# Substitutions in an antibody Fv against exodeoxyribonuclease VII

The target was the large subunit of exodeoxyribonuclease VII from Gammaproteobacteria.

Target sequence: MWISGEISNFTQPASGHWYFTLKDDTAQVRCAMFRNSNRRVTFRPQHGQQVLVRANITLYEPRGDYQIIVESMQPAGEGAFAAEV

Starting Fv, numbered sequentially along each chain: VH: DVQLQESGPSLVKPSQTLSLTCSVTGDSITNDAWSWIRKFPGNRLEYMGYVIGGGFINYNPSLKSRISITRDTSKNQYYLDLNSVTTEDTATYYCANDLPYYWGQGTLVTVSA VL: DIVLTQSPATLSVTPGNSVSLSCRASQSVGDDLHWYQQKSHESPRLLIKAASTRLSGIPSRFSGSGSGTDFTLSINSVETEDFGMYFCQQDNIFLNTFGGGTKLEIK

Predicted complex (target, then binder):
Amino acid sequence: MWISGEISNFTQPASGHWYFTLKDDTAQVRCAMFRNSNRRVTFRPQHGQQVLVRANITLYEPRGDYQIIVESMQPAGEGAFAAEV
Amino acid sequence: DVQLQESGPSLVKPSQTLSLTCSVTGDSITNDAWSWIRKFPGNRLEYMGYVIGGGFINYNPSLKSRISITRDTSKNQYYLDLNSVTTEDTATYYCANDLPYYWGQGTLVTVSA
Amino acid sequence: DIVLTQSPATLSVTPGNSVSLSCRASQSVGDDLHWYQQKSHESPRLLIKAASTRLSGIPSRFSGSGSGTDFTLSINSVETEDFGMYFCQQDNIFLNTFGGGTKLEIK
Repeated sequence: MWISGEISNFTQPASGHWYFTLKDDTAQVRCAMFRNSNRRVTFRPQHGQQVLVRANITLYEPRGDYQIIVESMQPAGEGAFAAEV
Repeated sequence: DVQLQESGPSLVKPSQTLSLTCSVTGDSITNDAWSWIRKFPGNRLEYMGYVIGGGFINYNPSLKSRISITRDTSKNQYYLDLNSVTTEDTATYYCANDLPYYWGQGTLVTVSA
Repeated sequence: DIVLTQSPATLSVTPGNSVSLSCRASQSVGDDLHWYQQKSHESPRLLIKAASTRLSGIPSRFSGSGSGTDFTLSINSVETEDFGMYFCQQDNIFLNTFGGGTKLEIK
């Protein structure tokens, strides 16, 4: 599944796994992108950056909270259009 | 300089909830992942789950129906609740950071009638 | 779940000799394999991260190698303070899992 949004609360612990919130106008979701997947990302994600991610959704019921595991990430703005060219 | 210290009861009765606190000093818990790991009699280690300072959580699937890991950033503490314990939950419980590099001293929790 | 199989379960060695401890993963973990030492009545101590990166303060007689599914911790010229339990651990794919351990003991 592909999801676009703005990165916030980016954290990279010593293990090298990435943790962040992905948000848009209506919703936000907590994300992890593990080291094995994030090695293929060619840029450093930053707070405020628009991205497009491919992910699997994981529910943590009964709290009703959603979390996703991100498998790939690319810039959504200029970087996304550049990749099409 | 990062130090982790477990606290909580050393004896819990079957069917009750095991509740532990990890107090972290030397760094803010908002900056890392914070885990619970236990060591059974016989030296088997089991990773129980973790919480990120920003709130992302992940649990061992074998414990998912019984486990809760939460945090209080204002106290710089994080917590383990393990519901419906049995004697098989007797273990030394460690709090630890990401990877982990830092471990608490461990606390033995015995589940016994 | 990724299962880590450590062998041998117990390794008896005379101090001064060299040993190798094996960790085999049920599927590839890349280089996301870490080695811990735990002595009696102590918490585990990280020795090697990411298959081969020795932590600051860990003696150079410890080294790690391997990738994918087969990993080795080598101890060149074992010293008396090296006896204890050794665990491998992976964090490539959650659940983070530990191997069953190898007990290193005096022969």

None of these antibodies was made or assayed, so all structures and binding effects are computed predictions.

## Trial 1: heavy-chain F56L and Y101R, light-chain D32N and F94I

With heavy-chain F56L and Y101R and light-chain D32N and F94I, predicted affinity fell steeply. Heavy-chain F56, in CDR-H2, had rested against target Y19, R30, C31, A32, Q67 and I69, and heavy-chain Y101 against target A14. Light-chain D32 had formed salt bridges with target R35 and R39, while light-chain F94 only grazed target F34.

The variant could not be placed reliably on the target. Losing both a broad aromatic contact and a complementary charge was a plausible cause, although neither was isolated. The starting design remained the baseline.

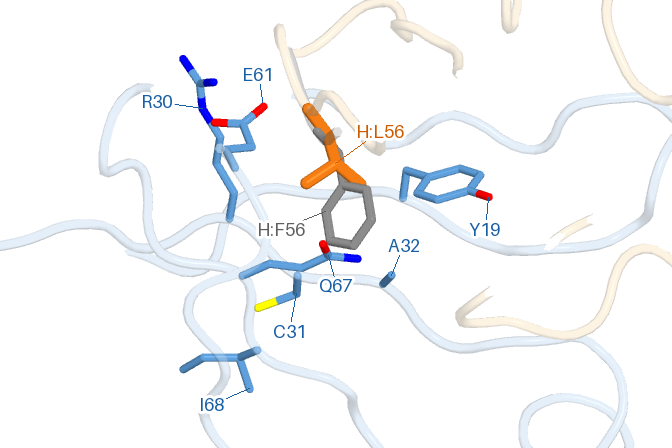
Heavy-chain F56L near target Y19, R30, C31, A32 and Q67, with the old side chain gray, the new one orange and target residues blue. These views use one predicted model apiece and draw its polar contacts as dashes; the text follows the consensus of the predictions, so the two can differ.

## Trial 2: heavy-chain I52L

Heavy-chain I52L was predicted to be harmful and was not retained. Both isoleucine and leucine at this CDR-H2 position lay against target Y19, so the contacts did not explain the loss. Since the two are isomers, the result suggested a sensitivity to side-chain shape.

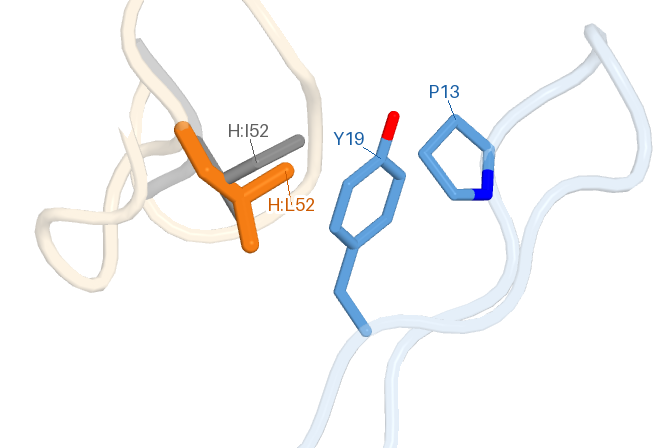
Heavy-chain I52L beside target P13 and Y19.

## Trial 3: light-chain N92Y

Computed binding went up with light-chain N92Y. The asparagine, in CDR-L3, had only brushed target F34 and N36, whereas the tyrosine packed against N36 and hydrogen-bonded to it. Neighbouring light-chain D91 also gained a hydrogen bond to target H17. Tyrosine probably suited this site because it offered more reach and surface while keeping a polar group. The variant became the baseline.

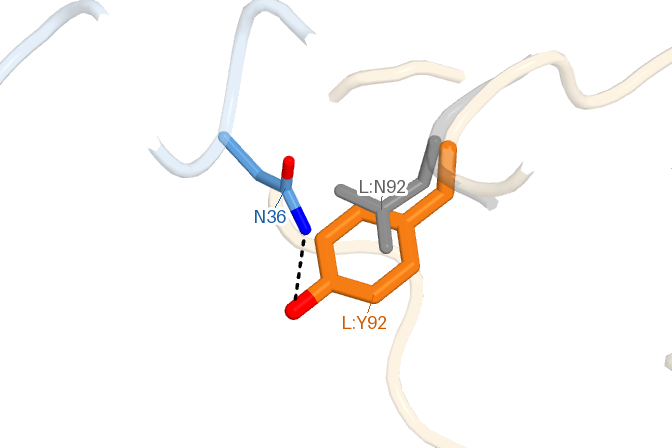
Light-chain N92Y beside target N36.

## Trial 4: heavy-chain Y50V, I52D, F56L and I57H

Heavy-chain Y50V, I52D, F56L and I57H together made the modelled interaction much weaker. In the baseline, heavy-chain Y50, I52 and F56 all contacted target Y19, with Y50 also hydrogen-bonding to it, and the backbone of heavy-chain I57 bonded to target Q67.

No dependable binding geometry emerged for the variant. Removing two aromatic rings and putting a charge beside target Y19 probably disrupted a largely hydrophobic cluster. The baseline was kept.

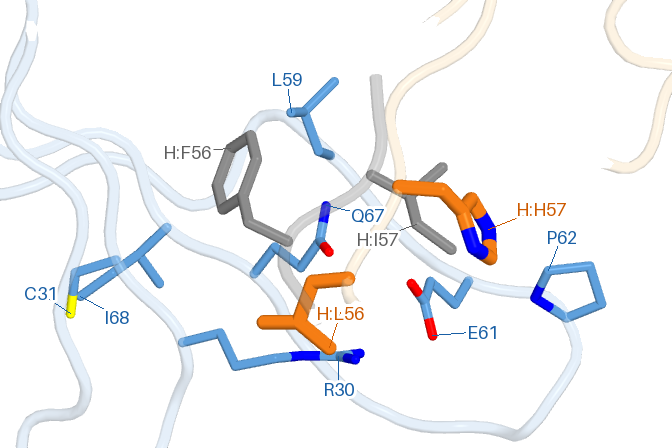
Heavy-chain F56L and I57H, overlaid on the baseline pose near target R30, C31, L59 and Q67.

## Trial 5: heavy-chain A33V and I52A

The pairing of heavy-chain A33V and I52A was expected to enhance affinity, and both were carried forward. At position 33, in CDR-H1, alanine had scarcely reached target P13, but valine met both P13 and Y19. At position 52, alanine kept the contact with target Y19 while giving up those with T11 and P13. Light-chain D91 lost its added hydrogen bond to target H17.

One side chain grew as the other shrank, which may have improved the fit around target Y19. Neither substitution was examined alone.

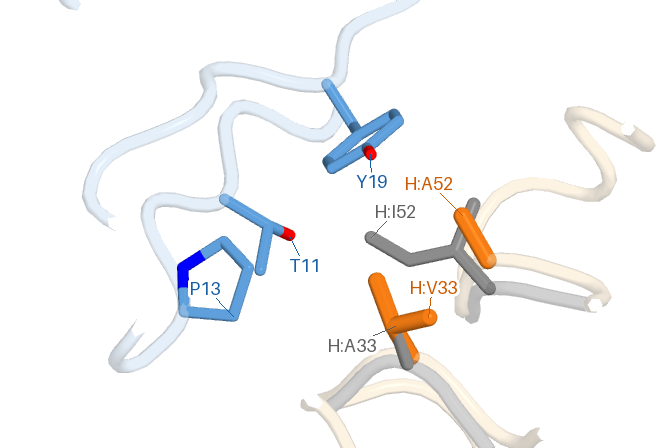
Heavy-chain I52A and A33V with target T11, P13 and Y19.

## Trial 6: heavy-chain N31S, F56S and D98E, light-chain D32Y

Combining heavy-chain N31S, F56S and D98E with light-chain D32Y sent computed binding sharply down. Heavy-chain N31 had made only marginal contact with target T11, but the others were well engaged. Heavy-chain F56 covered the target strands around Y19, and light-chain D32 paired with target R35. Heavy-chain D98, in CDR-H3, hydrogen-bonded to the target backbone at A14 and S15 and to the S15 side chain.

The variant's pose was too uncertain to interpret. The lost ring, the lost charge or the longer acid could each have contributed, and none of the substitutions was kept.

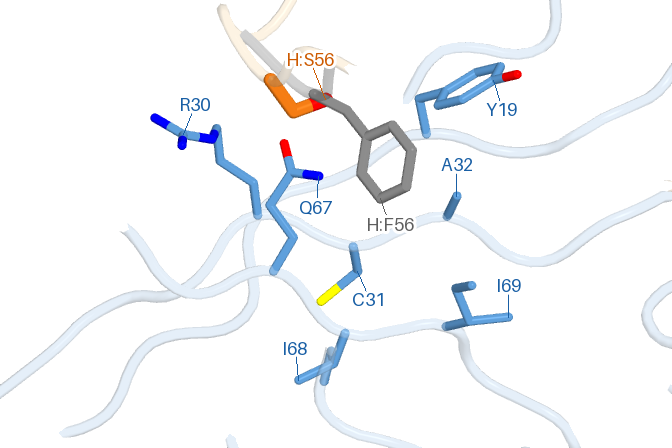
Heavy-chain F56S, superposed on the baseline pose near target Y19, R30, C31, A32 and Q67.

## Trial 7: light-chain I93S and F94L

Light-chain I93S and F94L left predicted affinity about the same. Serine lost the faint contact that isoleucine had made with target F34. Leucine still met F34 but, unlike phenylalanine, did not reach target I69, while light-chain D91 regained its hydrogen bond to target H17. The original bulk at these CDR-L3 positions therefore seemed dispensable. The baseline did not change.

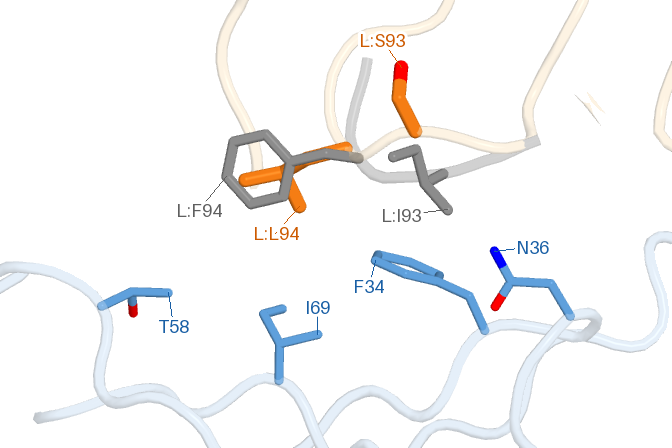
Light-chain F94L and I93S near target F34, N36 and I69.

## Trial 8: heavy-chain A52L and Y59F, light-chain D91T and Y92V

Heavy-chain A52L and Y59F with light-chain D91T and Y92V were expected to reduce affinity greatly, and were discarded. Heavy-chain L52 still touched target Y19, but heavy-chain V33 no longer did, and heavy-chain F59 retained little of the tyrosine's contact with target Y60. Light-chain T91 kept the backbone hydrogen bond to target H17, and light-chain V92 packed against target R35 and N36, forming backbone hydrogen bonds with both.

Further contacts appeared elsewhere, but light-chain D31 lost its salt bridge to target R35. New contacts thus did not guarantee a better design. Leucine at heavy-chain position 52 was one suspect, given trial 2.

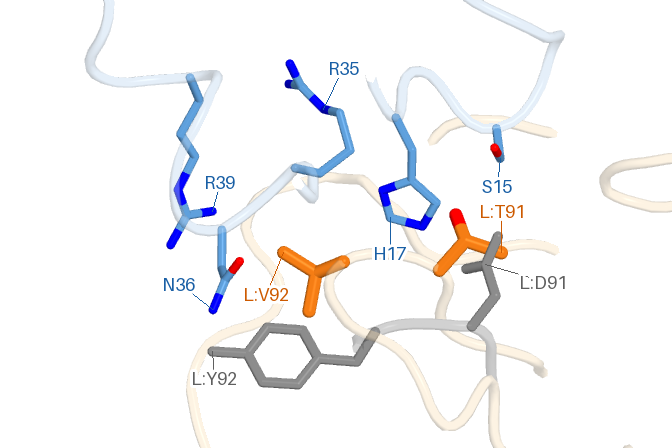
Light-chain Y92V and D91T with target H17, R35 and N36.

## Trial 9: heavy-chain F56M

On its own, heavy-chain F56M caused a large fall in predicted affinity. Methionine reached the same target residues as phenylalanine (Y19, R30, C31, A32 and Q67), but heavy-chain Y50 lost its hydrogen bond to target Y19. A flexible side chain apparently could not replace a flat, rigid ring on this surface. That reading also fitted the losses in the combinations containing F56L or F56S. Phenylalanine stayed.

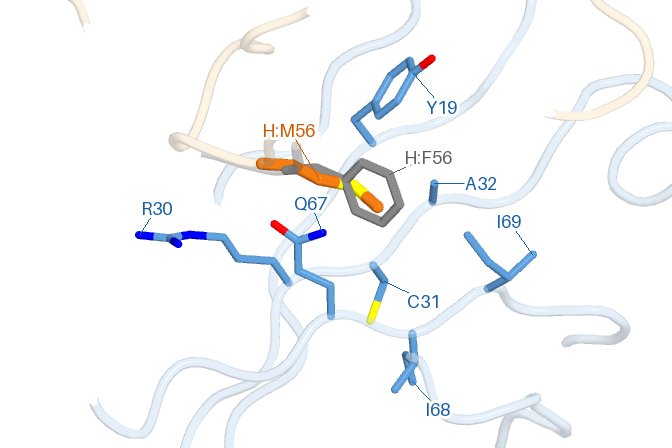
Heavy-chain F56M against target Y19, R30, C31, A32 and Q67.

## Trial 10: heavy-chain N31S and G54T, light-chain I93N and F94A

The modelled interaction got stronger with heavy-chain N31S and G54T and light-chain I93N and F94A, and all four entered the baseline. Heavy-chain G54 had only skimmed target R30, whereas threonine packed against target N9 and Y19 and bonded to R30 through its backbone. Light-chain N93 engaged target F34 more fully than isoleucine had and hydrogen-bonded to target N36. Light-chain A94 kept contact with target F34 but not I69, and heavy-chain S31 lost the marginal contact with target T11.

Elsewhere, heavy-chain N58 gained a hydrogen bond to target Y60, heavy-chain L99 met target S15, and heavy-chain V33 left target P13. The threonine and the new asparagine, each adding packing and a hydrogen bond, were plausible contributors, but their effects could not be separated from the rest.

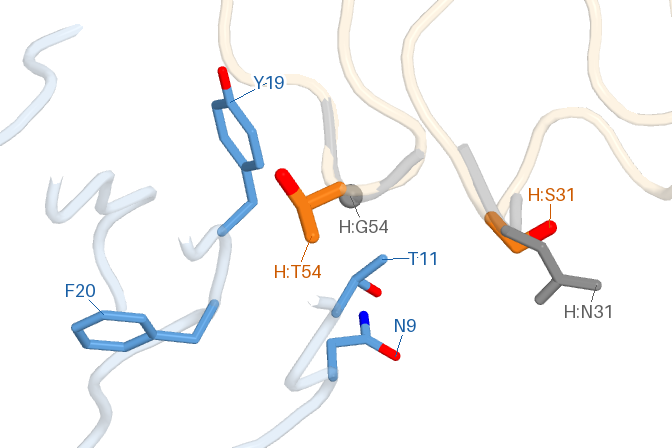
Heavy-chain G54T and N31S near target N9, T11 and Y19.

## Trial 11: light-chain G30S and L55A

Light-chain G30S and L55A were predicted to be harmless but offered no clear gain. Serine, in CDR-L1, hydrogen-bonded to target R39 where glycine had made no lasting contact. Position 55, in CDR-L2, did not engage the target as either leucine or alanine. Neither substitution was adopted.

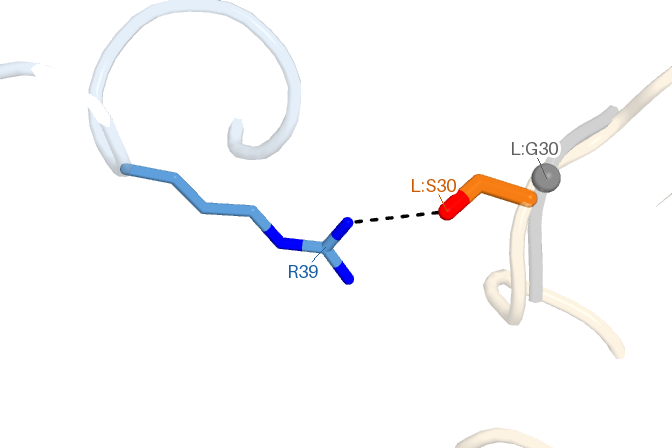
Light-chain G30S beside target R39.

## Trial 12: light-chain G30S

With light-chain G30S alone, computed binding again held level. The serine formed the same hydrogen bond to target R39, while heavy-chain N58 lost its bond to target Y60. A bond to a flexible arginine may have gained little over the hydration it replaced. The baseline kept its glycine.

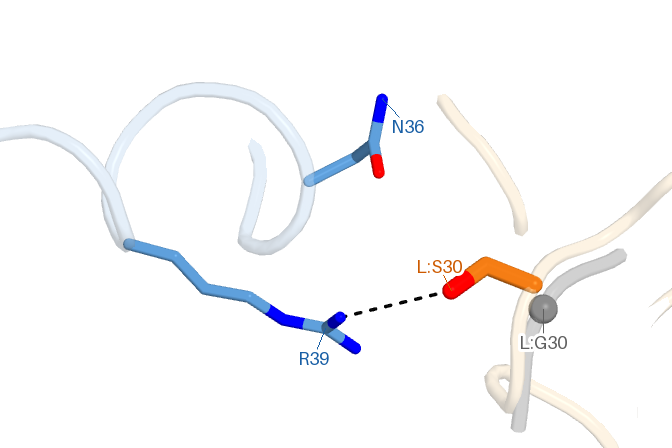
Light-chain G30S with target N36 and R39.

## Trial 13: heavy-chain Y101A

Predicted affinity was essentially unchanged by heavy-chain Y101A. Removing this CDR-H3 ring abolished its contact with target A14, and the bond between heavy-chain N58 and target Y60 also disappeared. Unlike heavy-chain F56, this aromatic residue appeared peripheral. The substitution was not carried forward.

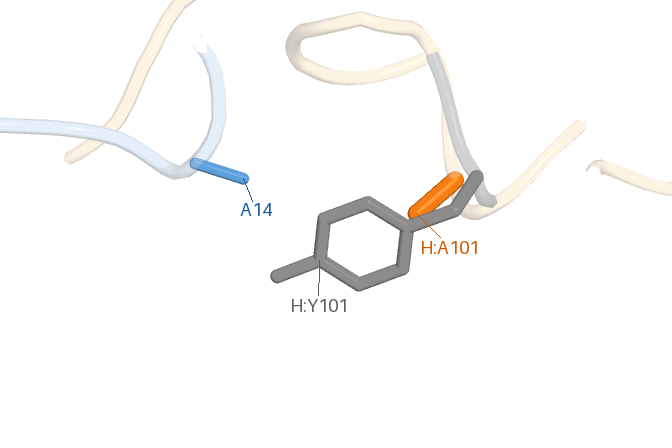
Heavy-chain Y101A beside target A14.

## Trial 14: heavy-chain V33Y, I57L and Y101L, light-chain N93R

Heavy-chain V33Y, I57L and Y101L with light-chain N93R were predicted to be very harmful. Heavy-chain Y33 contacted target P13 and S15 in place of Y19. Heavy-chain L57 kept the backbone bond to target Q67 but lost contact with Y60, and heavy-chain L101 did not hold target A14. Light-chain R93 stayed against target F34 and traded the hydrogen bond to target N36 for a salt bridge to target E71, while light-chain Y92 also lost its bond to N36.

Since heavy-chain position 101 had tolerated alanine, the changes around target Y19, Y60 and N36 were the likelier causes. The baseline stood.

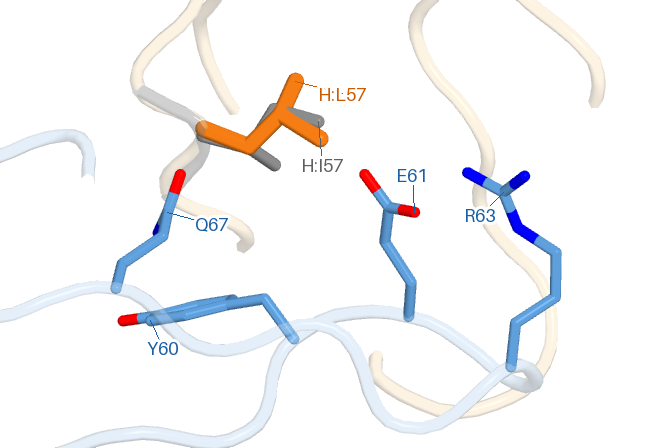
Heavy-chain I57L near target Y60, R63 and Q67.

## Trial 15: heavy-chain N58A

Heavy-chain N58A made the modelled interaction neither clearly stronger nor weaker. Alanine gave up the hydrogen bond to target Y60, and light-chain N93 lost its bond to target N36, suggesting that neither bond was essential. The baseline retained asparagine.

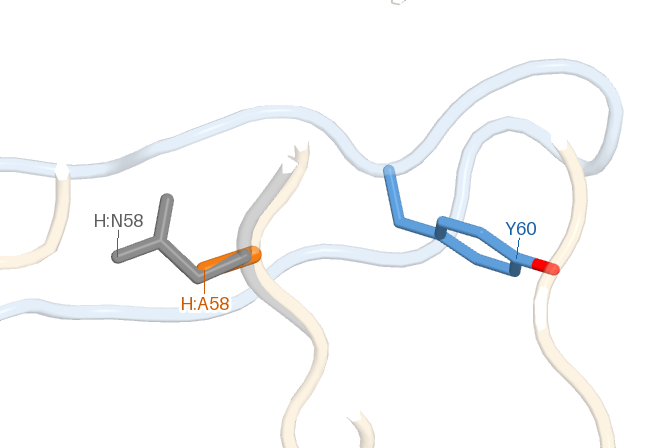
Heavy-chain N58A beside target Y60.

## The final design and what the predictions favored

The best design was that of trial 10, with predicted affinity far above that of the starting Fv and a confidently modelled interface. It carried heavy-chain N31S, A33V, I52A and G54T and light-chain N92Y, I93N and F94A.

Final sequence: VH: DVQLQESGPSLVKPSQTLSLTCSVTGDSITSDVWSWIRKFPGNRLEYMGYVAGTGFINYNPSLKSRISITRDTSKNQYYLDLNSVTTEDTATYYCANDLPYYWGQGTLVTVSA VL: DIVLTQSPATLSVTPGNSVSLSCRASQSVGDDLHWYQQKSHESPRLLIKAASTRLSGIPSRFSGSGSGTDFTLSINSVETEDFGMYFCQQDYNALNTFGGGTKLEIK

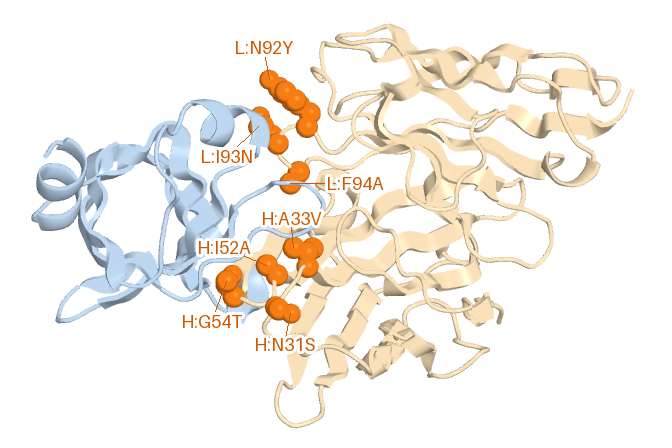
The final complex, with the target pale blue, the Fv pale orange and side chains that differ from the start as orange spheres.

The predictions favored a closely fitted cluster around target Y19. Phenylalanine at heavy-chain position 56 was its clearest requirement, accompanied by the hydrogen-bonding ring of heavy-chain Y50 and by compact heavy-chain V33, A52 and T54. Target N36 was suited by tyrosine at light-chain position 92, with a modest polar residue at 93 and a small one at 94 accommodated beside target F34. The best design also kept heavy-chain D98 at the target P13–S15 loop, light-chain D91 at target H17, and light-chain D31 and D32 opposite the target R35 and R39 pair, although none of these acids was varied alone.

The predictions argued against replacing the heavy-chain F56 ring, against leucine at heavy-chain position 52 and, less certainly, against a bulky residue at heavy-chain position 33 or loss of the light-chain D32 charge. Peripheral hydrogen bonds to target R39 and Y60 seemed to matter much less than side-chain shape around target Y19.